Substitutions in a minibinder against GrpE

The target is the nucleotide exchange factor GrpE from Streptomyces, possibly a single domain of it.

Target sequence: MLTALLPVLDAVDRACEHEPITPGLKDITSTLETQLATLGMREVGEEGEKFDPTRHEAVTHHLDTTARHLTCTKVLRSGYRLGDRLLRPAYVEVTGPPPADGQPGPERTTGGRQPG

Starting binder: GSSYTKLPPVTFKDDNGFSAVADAELVEDKDYVAHVYYARITEKDGKKEKTATVLIVLRRKKDDKEWNVKVVGPNVKDFKGLKAFIDYLKKQAQ

All structures and effects described here are predictions from a structural model, plausible but not verified by experiment.

The first mutant, K13A/K70D, makes the modelled interaction much weaker than that of the starting design, which is the initial reference. No reliable bound arrangement emerges. Binder K13 has no steady contact with the target, whereas K70, on strand 6, lies against target E57 and forms a salt bridge with it. Aspartate would replace that attraction with repulsion, making K70D the likelier cause, although the substitutions are not tested separately.

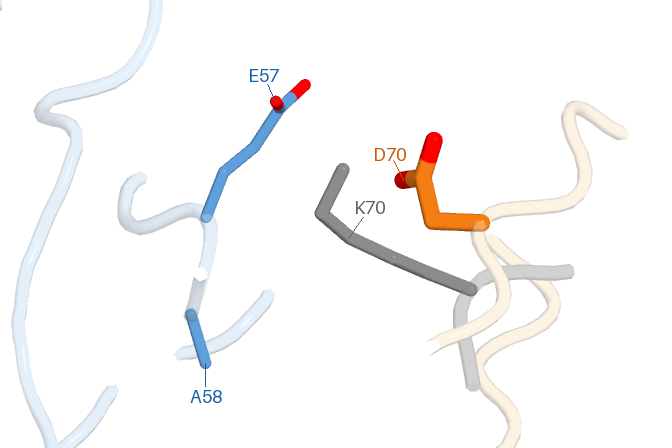
K70D laid onto the reference pose near target E57 and A58, with the old side chain gray, the new one orange and target residues blue. Only one of the repeated predictions is pictured each time, with dashes for its possible hydrogen bonds; the text goes by what most predictions agree on, which may be fewer bonds.

A34Q, on binder strand 4, is expected to help, and this mutant becomes the reference. Alanine touches only target P53, while the longer glutamine also reaches T54. The binder shifts, bringing its V21 against target D101 and its D23 against P99 and A100. In exchange, binder D29 loses its hydrogen bond to target T54, Y32 leaves L86, and Y38 loses its bond to the P97 backbone. The gain may owe as much to this repositioning as to glutamine itself.

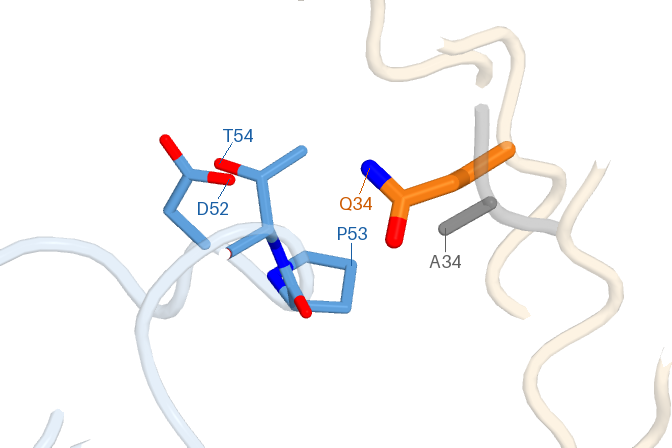
A34Q beside target D52, P53 and T54.

With V21S, on binder strand 3, the modelled interaction gets weaker. Serine keeps valine's contact with target D101 and adds a hydrogen bond to the G102 backbone. An exposed bond competes with water, however, and may not repay the loss of valine's nonpolar surface and preference for strands.

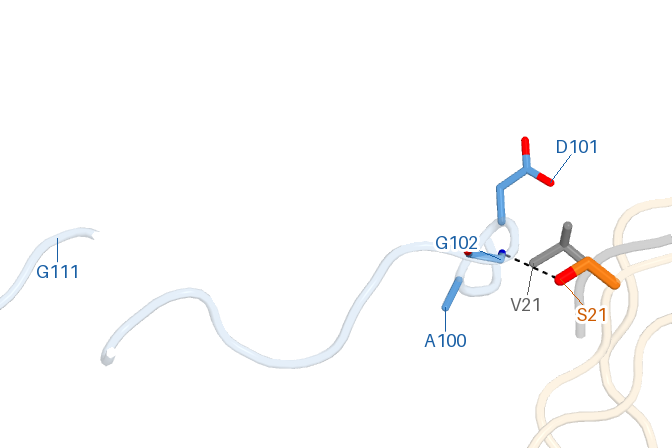
V21S with target A100, D101, G102 and G111.

S2L is expected to hurt badly, and the complex can no longer be modelled with confidence. In the reference, this serine in the binder's N-terminal loop hydrogen-bonds to target D52. Leucine cannot make that side-chain bond and would probably crowd a carboxylate with hydrocarbon.

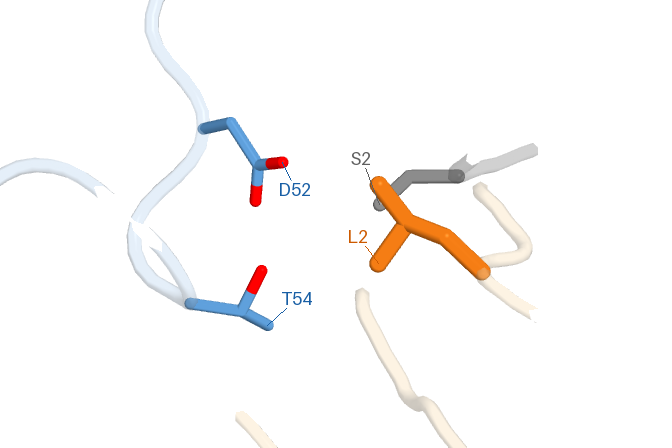
S2L next to target D52 and T54.

S2R, at the same position, weakens the modelled interaction. Arginine replaces serine's hydrogen bond with a salt bridge to target D52, and both touches and hydrogen-bonds to T54, but it comes near the like charge of R55. Despite some gains elsewhere, binder T53 loses its backbone bond to target H61, and Y38 loses its contacts with H62 and L63. Both substitutions at position 2 suggest that the site suits a small polar side chain.

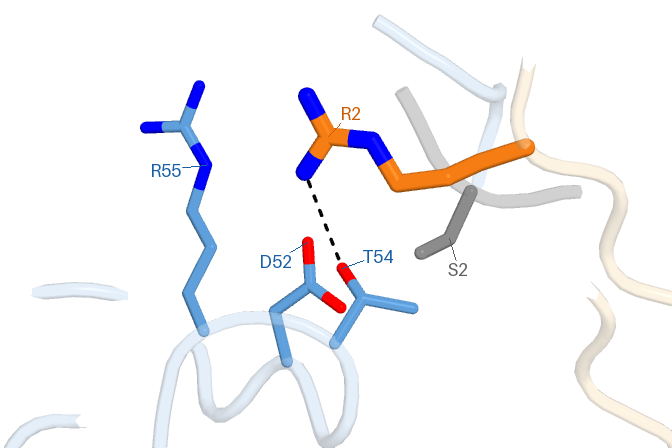
S2R with target D52, T54 and R55, the old binder laid onto the new pose.

A much weaker modelled interaction follows from A39L, on binder strand 4. Alanine and leucine alike only graze target P99, so the extra bulk adds no useful contact. Meanwhile binder D23 loses its hold on target P99 and the A100 backbone, and Y38 comes away from L63. Leucine may disturb the seating of the surrounding strands.

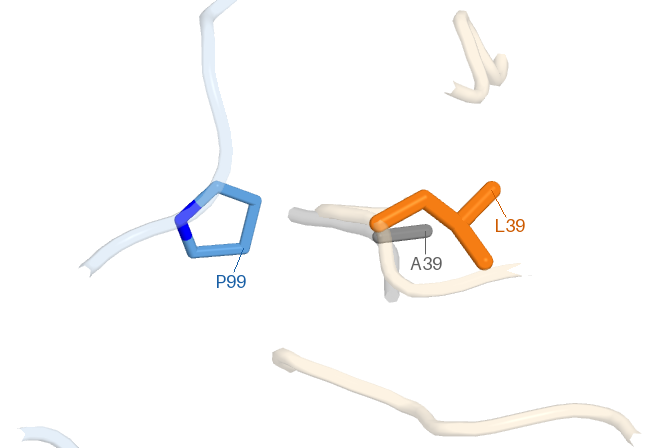
A39L near target P99.

D31N strengthens the modelled interaction and is carried forward with A34Q in the new reference. Neither aspartate nor asparagine in this binder loop contacts the target steadily, though binder V36 gains a contact with target F51. Removing a negative charge could ease the approach to acidic target residues, but the contacts do not establish a cause.

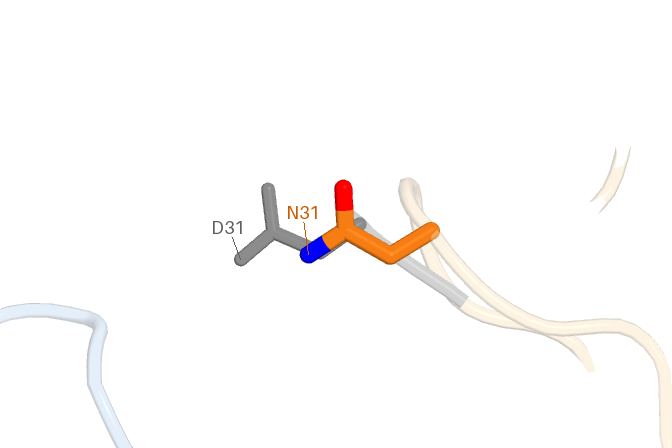
D31N, with no target residue close enough to be drawn.

The mutant Y38E/P74K is expected to hurt severely, and it yields no dependable pose. Binder P74, in a loop, only brushes target H61. Y38, on strand 4, lies against target H61, L63, L70, G96 and P99, and hydrogen-bonds to H61 and the H62 backbone. Glutamate would put a charge where an aromatic ring covers largely nonpolar surface, a plausible but unisolated cause.

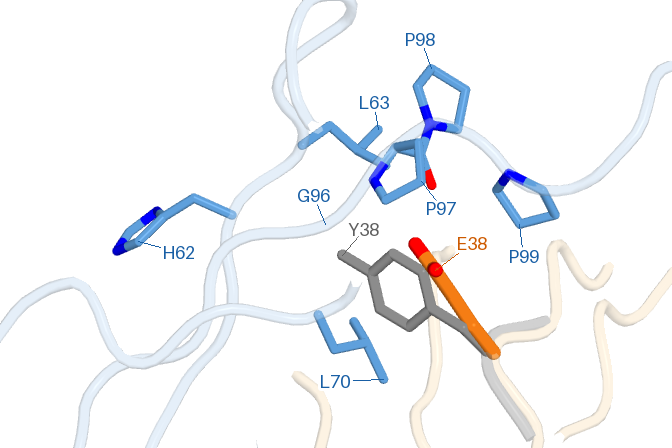
Y38E laid onto the reference pose among target H62, L63, L70, G96, P97, P98 and P99.

With Y38E/V57T, the modelled interaction gets far weaker, again without a trustworthy pose. Besides removing the tyrosine ring, this mutant adds a hydroxyl at binder position 57, on strand 5, where valine rests on target P53. Both substitutions make nonpolar contact points more polar, and either could be responsible.

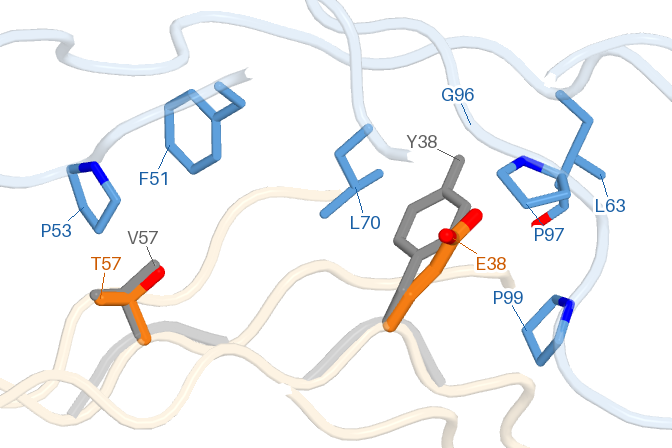
Y38E/V57T laid onto the reference pose, with target F51, P53, L63, L70, G96, P97 and P99.

S19T/V36A greatly weakens the modelled interaction, leaving the binder's placement uncertain. Binder S19, on strand 3, has no lasting target contact, while V36, on strand 4, sits against target F51 and P53. Alanine probably leaves this hydrophobic patch poorly covered, although a contribution from S19T cannot be excluded.

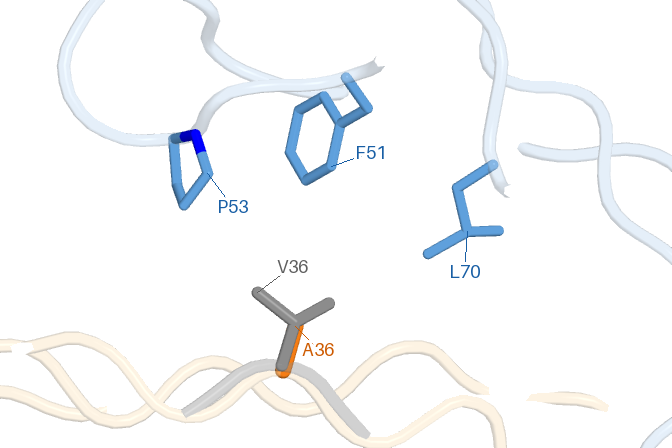
V36A laid onto the reference pose beside target F51, P53 and L70.

Q34L/V72H is expected to do considerable harm. In the reference, binder Q34 contacts target P53 and T54, and V72, on strand 6, contacts A58 and T60. The mutant binds elsewhere in the model: L34 meets target E33, T34 and A37, while H72 lies against C16 and T29 and hydrogen-bonds to E33. Histidine may fit valine's place poorly, but either substitution could drive the move.

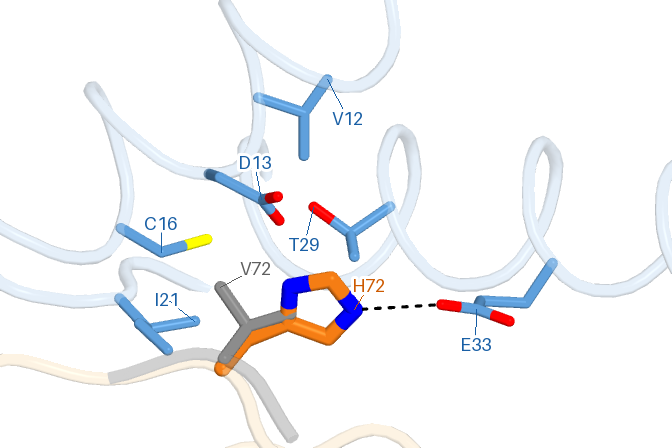
V72H with target V12, D13, C16, I21, T29 and E33, the old binder laid onto the new pose.

V57T alone makes the modelled interaction much weaker. Threonine has nearly the shape of valine, yet keeps only a glancing contact with target P53. The pose shifts, and binder V36 leaves target F51 while Y38 trades L63 for contacts with P97. This patch apparently tolerates a hydroxyl poorly. V57T could also account for the result of Y38E/V57T, which therefore says little about Y38E.

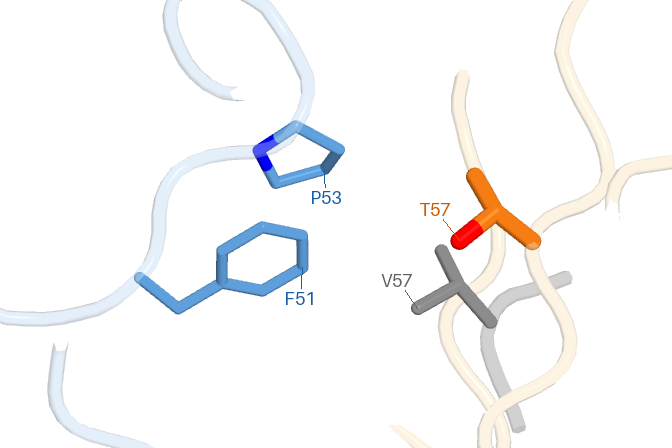
V57T beside target F51 and P53.

Q34A/P74K is expected to help, and becomes the reference, retaining D31N. The restored alanine keeps the contact with target P53 but gives up T54, and lysine loses proline's faint contact with H61. As the binder shifts, its Y4 hydrogen-bonds to the target F51 backbone, D29 bonds to T54 again, and K30 meets D84. Binder E25 loses a salt bridge with target K50, and V36 and Y38 leave F51 and L63, respectively. Neither substitution can be credited alone. Since glutamine helped earlier, the preference at position 34 may depend on the surrounding sequence.

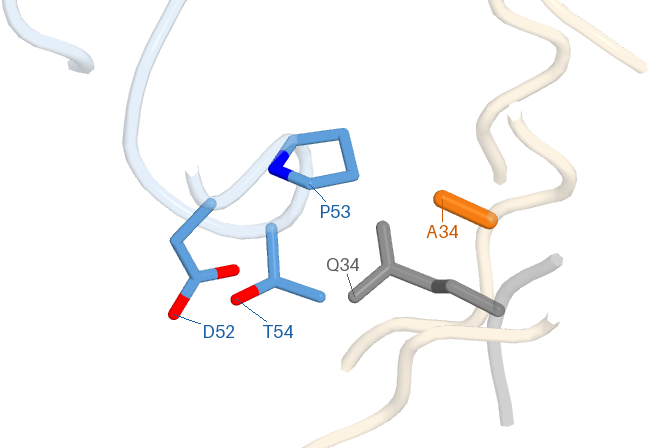
Q34A beside target D52, P53 and T54.

V36I leaves the modelled interaction about the same, and valine is retained. Isoleucine touches target F51 as well as P53, and binder P9 gains a contact with target R113. The site seems to accept a slightly larger branched hydrophobe without rewarding it.

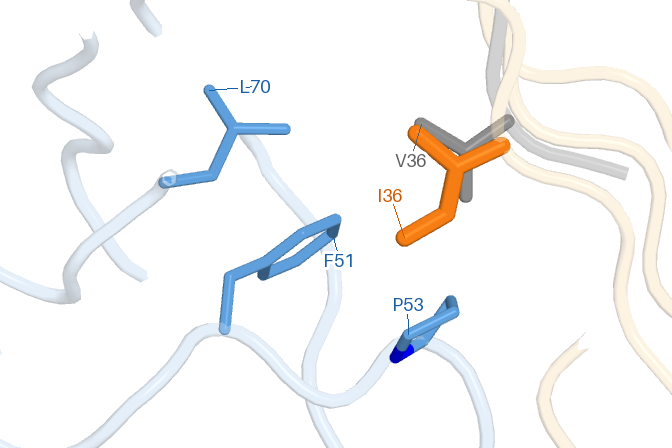
V36I with target F51, P53 and L70.

Little change is expected from T11I, on binder strand 2, and it is not adopted. Threonine touches target P104, whereas isoleucine has no steady partner. That contact, in the target's probably flexible tail, appears dispensable.

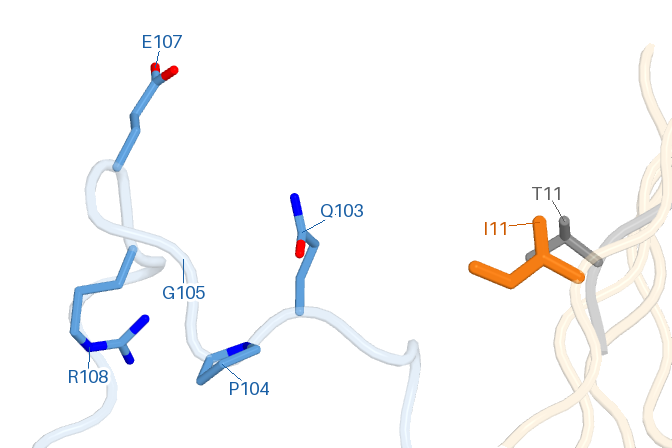
T11I near target Q103, P104, G105, E107 and R108.

Y88K, in the binder's helix, is expected neither to help nor to hurt, so the reference stands. Neither side chain engages the target consistently, which may explain why so large a chemical change matters so little.

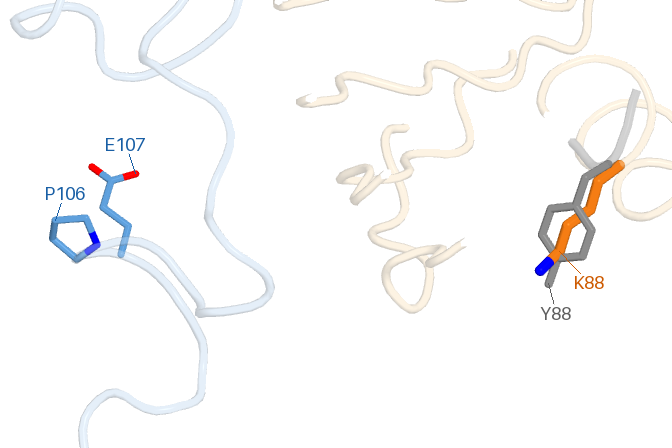
Y88K with target P106 and E107.

With R59K, on binder strand 5, the modelled interaction is essentially unchanged, and arginine stays. Lysine preserves the hydrogen bond to the target P53 backbone and adds a contact with T54. Either long, positively charged donor seems able to serve this carbonyl.

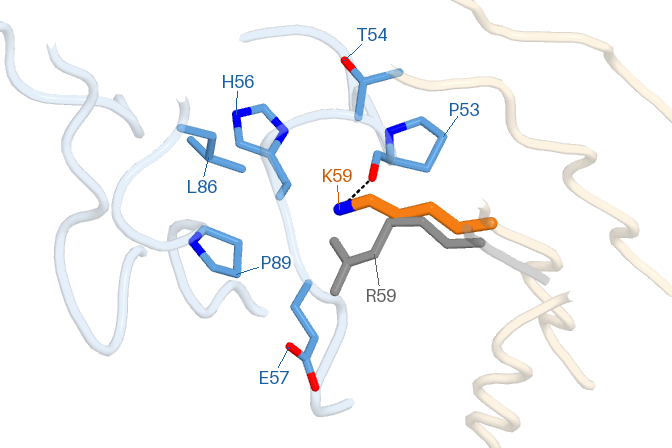
R59K among target P53, T54, H56, E57, L86 and P89.

The best design overall is the mutant obtained with Q34A/P74K, which differs from the start only by D31N/P74K. Its predicted interaction is much stronger than the starting design's, and its interface is modelled with confidence.

Final binder: GSSYTKLPPVTFKDDNGFSAVADAELVEDKNYVAHVYYARITEKDGKKEKTATVLIVLRRKKDDKEWNVKVVGKNVKDFKGLKAFIDYLKKQAQ

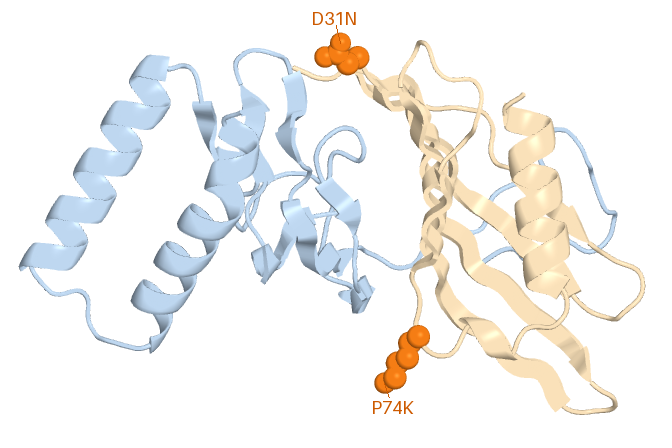
The whole final complex, with the target pale blue, the binder pale orange and side chains that differ from the start as orange spheres.

The predictions favor a binder that covers target F51 and P53 with nonpolar side chains: valine at binder position 57 and valine or isoleucine at 36, alongside V27 and A34. They also favor keeping binder Y38 against target H61, L70 and the stretch from G96 to P99, V72 against A58, T60 and H61, and K70 opposite E57, though these three positions were changed only in double mutants.

Around that core, the favored residues are a small hydrogen-bonding serine at binder position 2 for target D52, arginine or lysine at 59 for the P53 backbone, and asparagine at 31, which in the final model bonds to the D84 backbone while binder K30 pairs with that aspartate's charge. K74 belongs to the best combination, but its own role is unresolved. The changes to avoid are bulk at binder positions 2 and 39, a hydroxyl at 57, serine in place of V21, and probably a negative charge at 38 or 70 or a smaller side chain at 36.